Design review: a minibinder for the CPEB4 RRM domain

The binder covers a face of the RNA recognition motif (RRM) of human cytoplasmic polyadenylation element-binding protein 4 where strands present aromatic and basic side chains, bordered by loops rich in glycine and proline.

Target sequence: RKVFVGGLPPDIDEDEITASFRRFGPLIVDWPHKAESKSYFPPKGYAFLLFQDESSVQALIDACIEEDGKLYLCVSSPTIKDKPVQIRPWNL

Starting binder, a helical design of 75 residues: SSEEEEYRELVEILIDNVEFMIDEAKKAGFKKVKEFEKIKKEYEELKKGPPDYERVEELIDEAAELWKEFYKQLQ

Co-folded model of the target and the binder:
């Protein structure tokens, strides 16, 4: 139910990340050290997506383009349109 | 270890991201392109060393602030 997203536009925020992936189902955006940070803003280069349903992860994977064995989806921010970001299912 | 492998993959993704920013900044003649290049160099050194997520996060913030400055120049 956890997905890694890397290469995010540098000006994207948590609400914009959520909006970009919400079409696949309910999710929470997370990142390392969130609870330990004095800042509540996520690092903008990468994030983890915690989907409520496993079917959402499969739907996201199905929407990705595979290139060189890596999965990509386009994400937009106020300054960058259709930036390919890398998707990795996170299996623990 | 799998944590070190995951760290290296993260840093490689961040290197690719700052290279994108360098390319865009060069196209527009942004006068601080060298500061983006300095961030890229630091990522390359961090990739070779033990995991340092704290420094990685600082560099992400620095790149984001530089990008915001660049975007203001475009307007």
């Amino acid at each position: 139910r956890k997905v890694f997203v890397g290469g995010l536009p540098p000006d994207i925020d948590e609400d914009e990340i959520t909006a970009s992936f919400r079409r696949f189902g309910p999710l929470i955006v997370d990142w390392p050290h969130k609870a330990e940070s004095k800042s509540y803003f996520p690092p903008k280069g990468y994030a983890f997506l915690l989907f409520q349903d496993e079917s959402s992860v499969q739907a996201l994977i199905d929407a990705c383009i595979e290139e060189d064995g890596k999965l990509y989806l386009c994400v937009s921010s106020p300054t960058i349109k259709d930036k390919p970001v890398q998707i990795r299912p996170w299996n623990l | 270890s799998s944590e070190e492998e995951e760290y290296r993959e993260l840093v490689e993704i961040l290197i690719d991201n700052v290279e994108f920013m360098i390319d865009e900044a060069k196209k527009a003649g942004f006068k601080k392109v060298k500061e983006f290049e300095k961030i890229k160099k630091e990522y390359e050194e961090l990739k070779k060393g033990p995991p340092d997520y704290e420094r990685v996060e600082e560099l992400i913030d620095e790149a984001a602030e530089l990008w915001k400055e660049f975007y203001k120049q475009l307007q």

The target's strands contribute F4, G6, Y46, F48, K83, Q86 and R88 to this surface. Its loops add G7, L8, P10, D11, H33, P43, K44, G45, T79, I80 and W90. All structures and changes in binding described here are predicted, not measured. Each mutant is made from, and compared with, the parent sequence, meaning the best design at that point. Substitutions always refer to the binder.

1. With E3→Y introduced in helix 1, predicted affinity stays as poor as that of the starting design. Neither sequence can be placed reliably on the target, so no contact can be assigned to the glutamate or the aromatic ring replacing it.

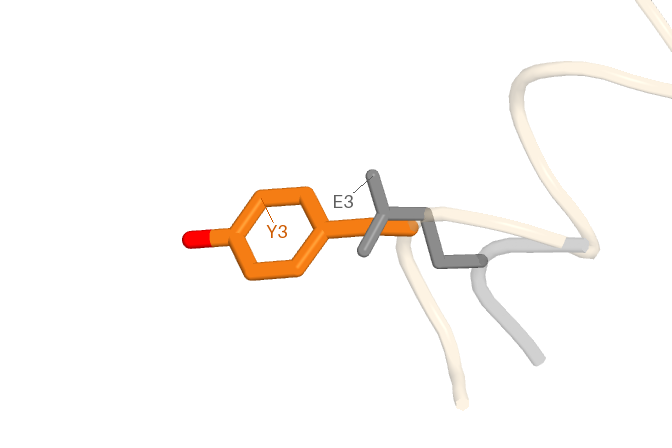
E3→Y, with no target residue near enough to draw; close-ups show the old side chain in gray, the new one in orange and target residues in blue. Here and below, any dashes link polar atoms that lie close in one sampled model; some don't hold up in repeat predictions, and the text doesn't count them.

2. Consider E9→Q in helix 1 and I60→L in helix 3. Relative to the parent sequence, predicted affinity is neither raised nor lowered. Removing one charge and reshaping one hydrophobic side chain still leaves the binder without a defined position on the target.

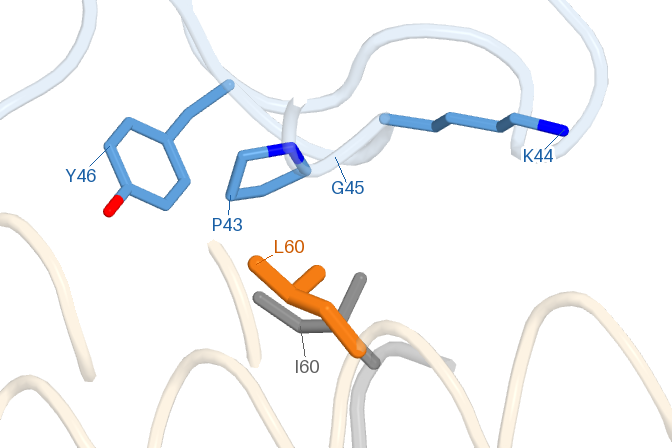
I60→L beside target P43, K44, G45 and Y46.

3. After E9→D in helix 1 and W67→L in helix 3, computed affinity holds at the same poor level. The acid becomes shorter and a large ring gives way to a smaller aliphatic group, but no credible complex emerges.

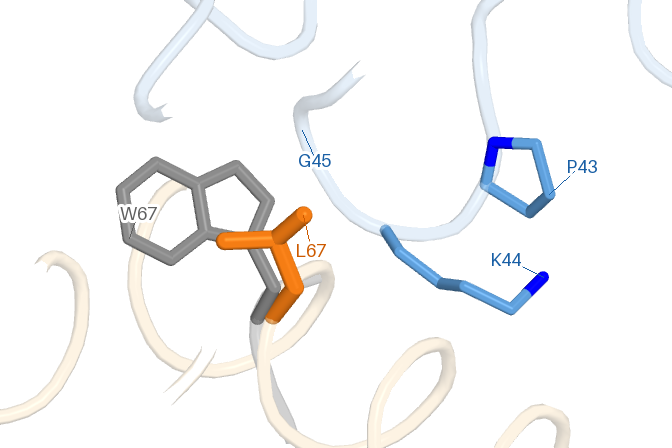
W67→L near target P43, K44 and G45, with the old binder laid onto the new pose.

4. The complex formed by the target and the binder bearing I13→S, I60→Y and Y71→Q is likely no different in strength from the parent's. These substitutions make helices 1 and 3 more polar, and the binder's placement remains unresolved. The starting design is still the parent sequence.

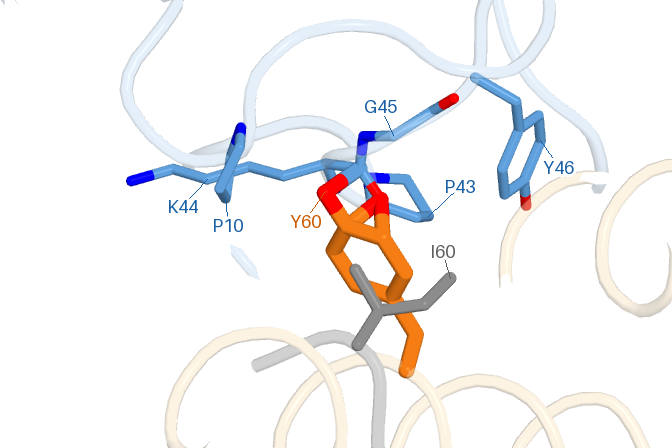
I60→Y with target P10, P43, K44, G45 and Y46.

5. With E6→D, E9→F and I13→V, all in helix 1, predicted binding improves slightly. The binder now takes a defined position: D6 rests against target W90, F9 lies among target F4, Q86, R88 and W90, and V13 covers target F4 and G6. A phenyl ring plausibly suits this patch of aromatics and long polar side chains, while a compact valine may let the helix approach the sheet. No substitution is isolated here, and all three are carried forward.

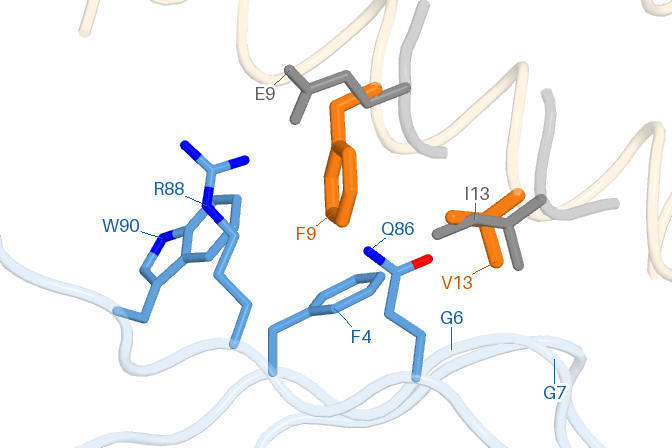
I13→V and E9→F against target F4, G6, G7, Q86, R88 and W90.

6. With E57→D introduced in helix 3, modelled affinity holds steady. E57 has no persistent partner, whereas D57 forms a hydrogen bond to target S39, and binder D61 comes against target F41. These additions bring no evident benefit, and the parent sequence stays.

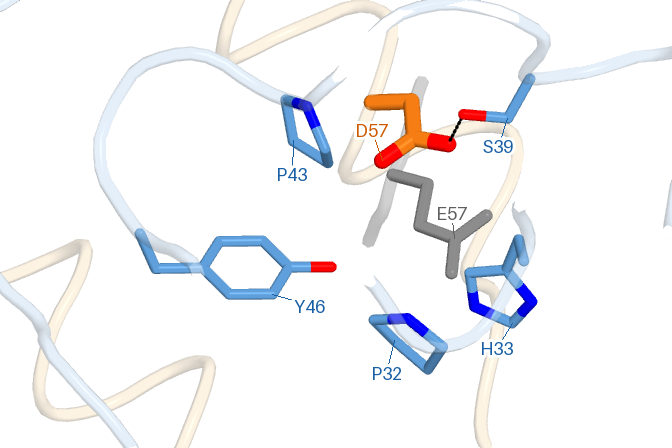
E57→D among target P32, H33, S39, P43 and Y46.

7. Consider F9→E and L10→I in helix 1, together with E57→D. Predicted affinity is about level with the parent's. E9 gives up target F4 and Q86 but keeps W90 and forms a salt bridge with R88. I10 retains the leucine's contacts with target F4 and Y46 and adds F48, while D57 only grazes target P43. Binder E3 also gains a hydrogen bond to target H33, and binder Y53 meets target P32. The gains may offset the lost ring, but the mutant is not kept.

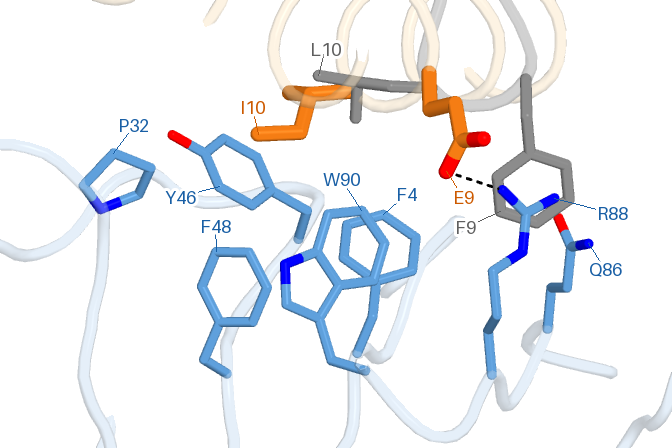
F9→E and L10→I with target F4, Y46, F48, Q86, R88 and W90.

8. As a result of F9→S in helix 1 and I60→Q and A64→I in helix 3, predicted affinity decreases. The binder loses its defined placement, in which F9 covers the patch around target F4 and W90, I60 leans on target K44 and Y46, and A64 brushes target P10. Lost hydrophobic surface at positions 9 and 60, or crowding at 64, could be responsible.

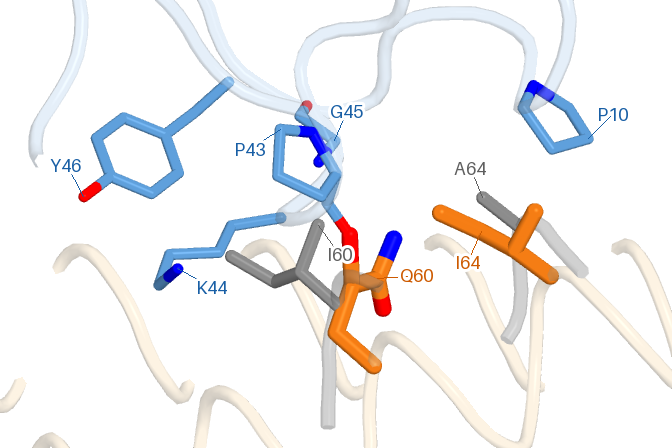
I60→Q and A64→I beside target P10, P43, K44, G45 and Y46.

9. The complex with the binder bearing F9→E, E57→D and K68→R is predicted to be looser than with the parent sequence. It no longer has a dependable geometry. Of the replaced residues only F9 holds the target steadily, since E57 and K68 in helix 3 lack lasting partners. Mutant 7 tolerates F9→E and E57→D, which suggests that its I10 compensates, although harm from R68 cannot be excluded.

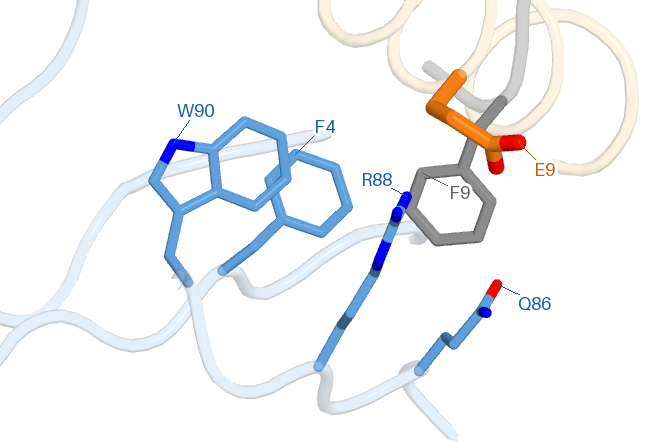
F9→E facing target F4, Q86, R88 and W90.

10. With F9→E, L10→I and I60→M, computed binding holds steady. E9 trades the ring's broad contact for a salt bridge and packing with target R88 alone. I10 keeps target F4 and Y46, M60 keeps target K44 and Y46, and binder D61 gains a salt bridge to that lysine. Again, glutamate at position 9 is tolerated alongside I10. The parent sequence is unchanged.

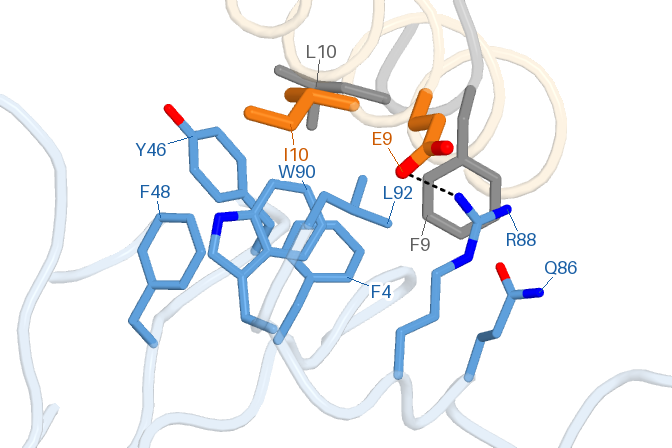
F9→E and L10→I near target F4, Y46, F48, Q86, R88 and W90.

11. With L10→I, I60→M and D61→A introduced, predicted affinity rises sharply. I10 reaches target W90 as well as F4 and Y46, and M60 adds target P43 to K44 and Y46. Position 61, in helix 3, has no stable contact before or after. Isoleucine may fit the aromatic cluster more fully, and flexible methionine may follow the loop more closely. Mutant 10 has both without benefit, however, so the gain appears to depend on keeping F9, introducing helix-favoring A61, or both. This mutant becomes the parent sequence.

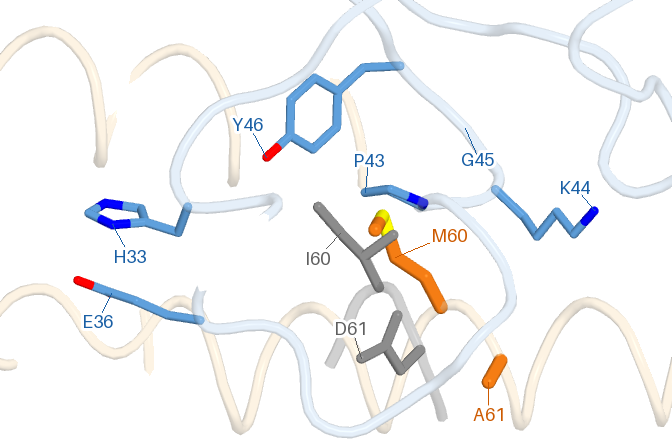
I60→M and D61→A with target H33, E36, P43, K44, G45 and Y46.

12. Consider D6→I and W67→L. Relative to the parent sequence, predicted affinity is greatly lowered, and the binder has no reliable placement. In the parent, D6 touches target W90, while W67 lies against target P10, T79 and I80 and forms a hydrogen bond to T79. A leucine side chain has neither the indole's reach nor its hydrogen-bond donor. That is a plausible cause, though D6→I may contribute.

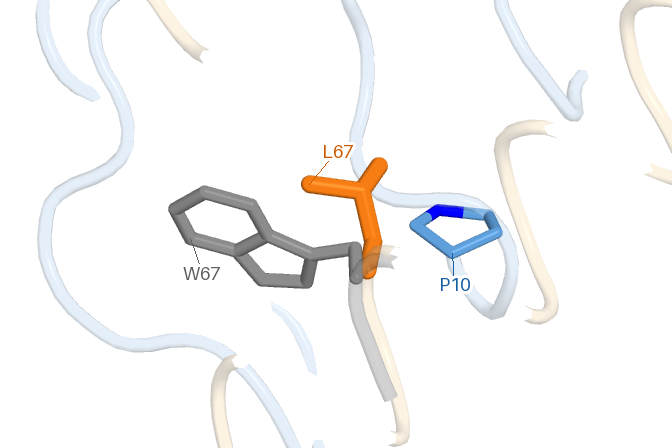
W67→L near target P10, with the old binder superimposed on the new pose.

13. After N17→Y in helix 1, modelled affinity holds. Both side chains touch target G7 and form a hydrogen bond to the backbone of target L8. Tyrosine loses the hydrogen bond to target K83 but lies against L8, G45 and K83. Elsewhere, binder D16 forms a salt bridge with target K70, binder E57 meets target P43, and binder Y71 bonds to the backbone of target P78, while M60 leaves target Y46. The exchanges seem to balance, and N17 stays.

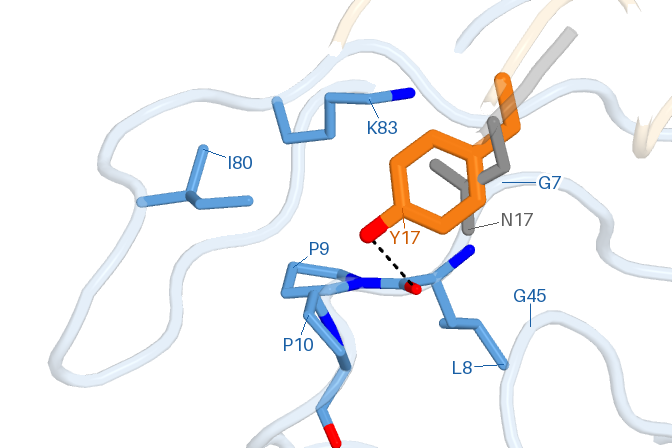
N17→Y among target G7, L8, P9, P10, G45, I80 and K83.

14. The complex with the binder bearing E57→D is predicted to be tighter than with the parent sequence. E57 only skims target S37, whereas the shorter D57 sits against target P43 and forms a hydrogen bond to Y46. Binder M60 shifts from target Y46 to G45. The same substitution is neutral in mutant 6, where it finds target S39, so its value seems to depend on the setting created by mutant 11. D57 is carried forward.

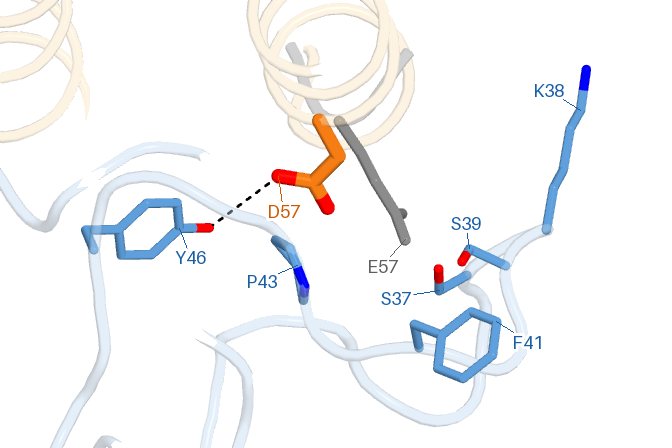
E57→D with target S37, K38, S39, F41, P43 and Y46.

15. With L14→W in helix 1 and Y53→M and W67→Y in helix 3, predicted binding weakens severely. No well-defined complex remains, and each replaced residue is part of the parent's interface. L14 covers target G45 and Y46, Y53 meets target P32 and H33, and W67 spans target P10 and I80 while bonding to T79. Tryptophan may be too bulky at 14 and tyrosine too small at 67, but the three effects cannot be separated.

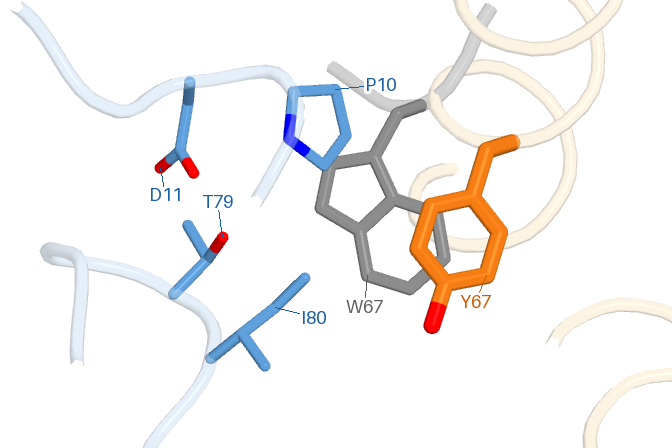
W67→Y beside target P10, D11, T79 and I80.

16. With E54→D and Y71→I introduced at opposite ends of helix 3, predicted affinity rises. E54 has a salt bridge with target K38, which D54 loses without finding another partner. I71 rests on target T79, as the tyrosine does in the parent. These contacts do not explain the improvement. Both substitutions enter the parent sequence.

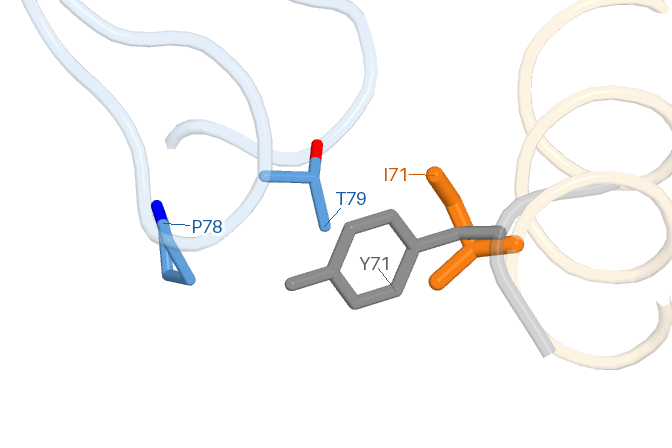
Y71→I next to target P78 and T79.

17. Consider E3→Y and E24→N in helix 1, with K72→A in helix 3. Expected affinity is neither raised nor lowered. None of these positions engages the target consistently in either form. Elsewhere, binder M60 gains target Y46 and A61 gains target K44, while Y53 loses target H33 and D57 loses both target P43 and its hydrogen bond to Y46. The new packing may make up for the losses; the mutant is not kept.

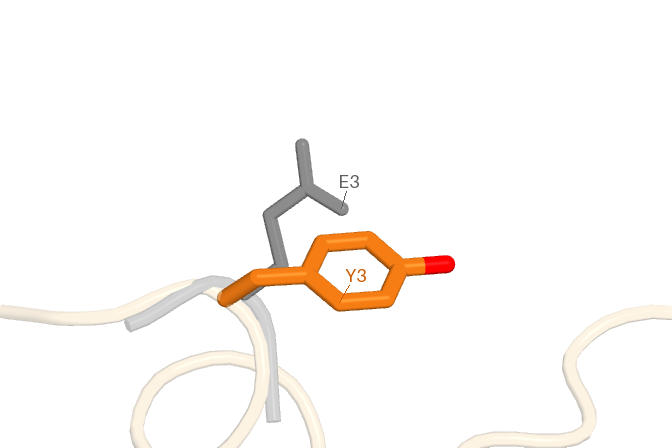
E3→Y, with no target residue within drawing distance.

18. As a result of D23→N and E24→N in helix 1 and E65→K in helix 3, computed affinity decreases. These positions have no lasting contact before or after. However, binder D57 loses target P43 and its bond to Y46, M60 moves from target K44 to P43 and Y46, and D54 approaches the like charge of target E36. Making the binder less negative may be unfavorable opposite a site bearing lysines and arginine, though this explanation is indirect.

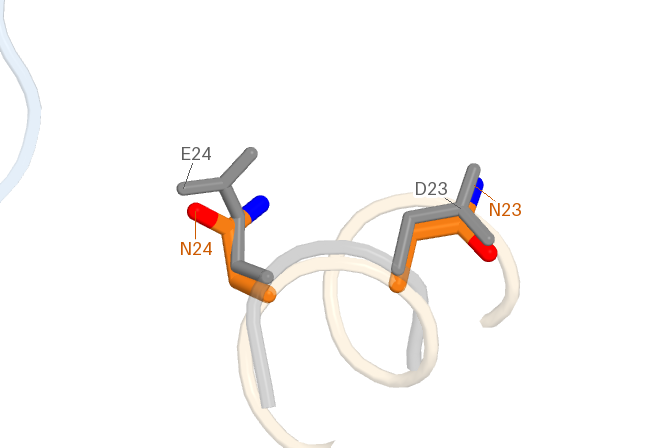
D23→N and E24→N, with no target residue close enough to appear.

19. The complex with the binder bearing K38→R and E44→K, both in helix 2, is probably looser than the parent's, though the prediction is uncertain. Neither position holds the target with its old or new side chain. Binder D57 loses its hydrogen bond to target Y46 and A64 leaves target P10, while M60 gains target P43 and Y46. A shift toward positive charge is again a possible cause, and the parent sequence stays.

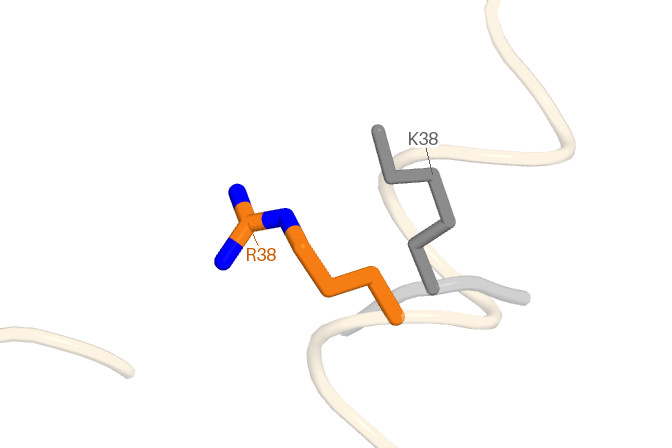
Binder K38→R, with no target residue nearby to show.

The best design is mutant 16, which is predicted to bind far better than the starting design, with a confidently modelled interface. It carries E6→D, E9→F, L10→I, I13→V, E54→D, E57→D, I60→M, D61→A and Y71→I.

Final sequence: SSEEEDYRFIVEVLIDNVEFMIDEAKKAGFKKVKEFEKIKKEYEELKKGPPDYDRVDELMAEAAELWKEFIKQLQ

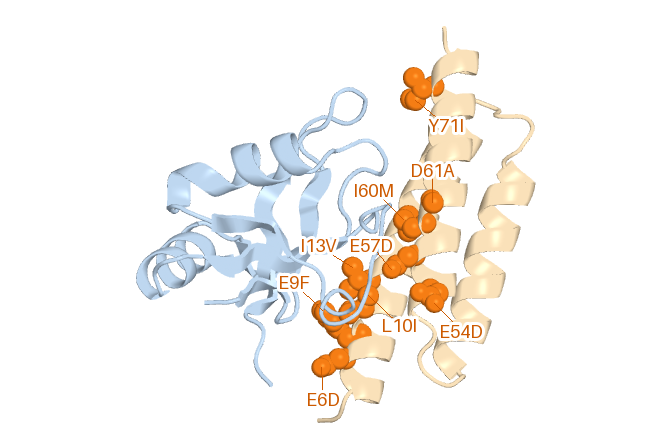
The whole final complex, with the target in pale blue, the binder in pale orange and side chains that differ from the start as orange spheres.

The predictions favor a binder whose helix 1 lays hydrophobic side chains across the target's F4, Y46 and W90: an aromatic ring at position 9 and aliphatic residues at 10, 13 and 14, with D6 at the edge. Farther along, binder N17 supplies hydrogen bonds to target L8 and K83, although tyrosine serves about equally well. Binder F20 covers target I80 and K83, and M21 meets target P10.

On helix 3, they favor a short acid at 57 beside target P43 and Y46, a flexible hydrophobic residue at 60 against target K44, and tryptophan at 67 spanning target P10, T79 and I80. Binder Y53, the small A64 and I71 complete this face. Only D57 shows a benefit as a lone substitution, and only in one background, so the other gains belong to combinations.

The predictions disfavor combinations that shrink W67, enlarge L14 or A64, or put a polar residue at 9 without I10 beside it. More tentatively, they also favor keeping the binder's acidic surface over making it more positive, even at positions away from the interface.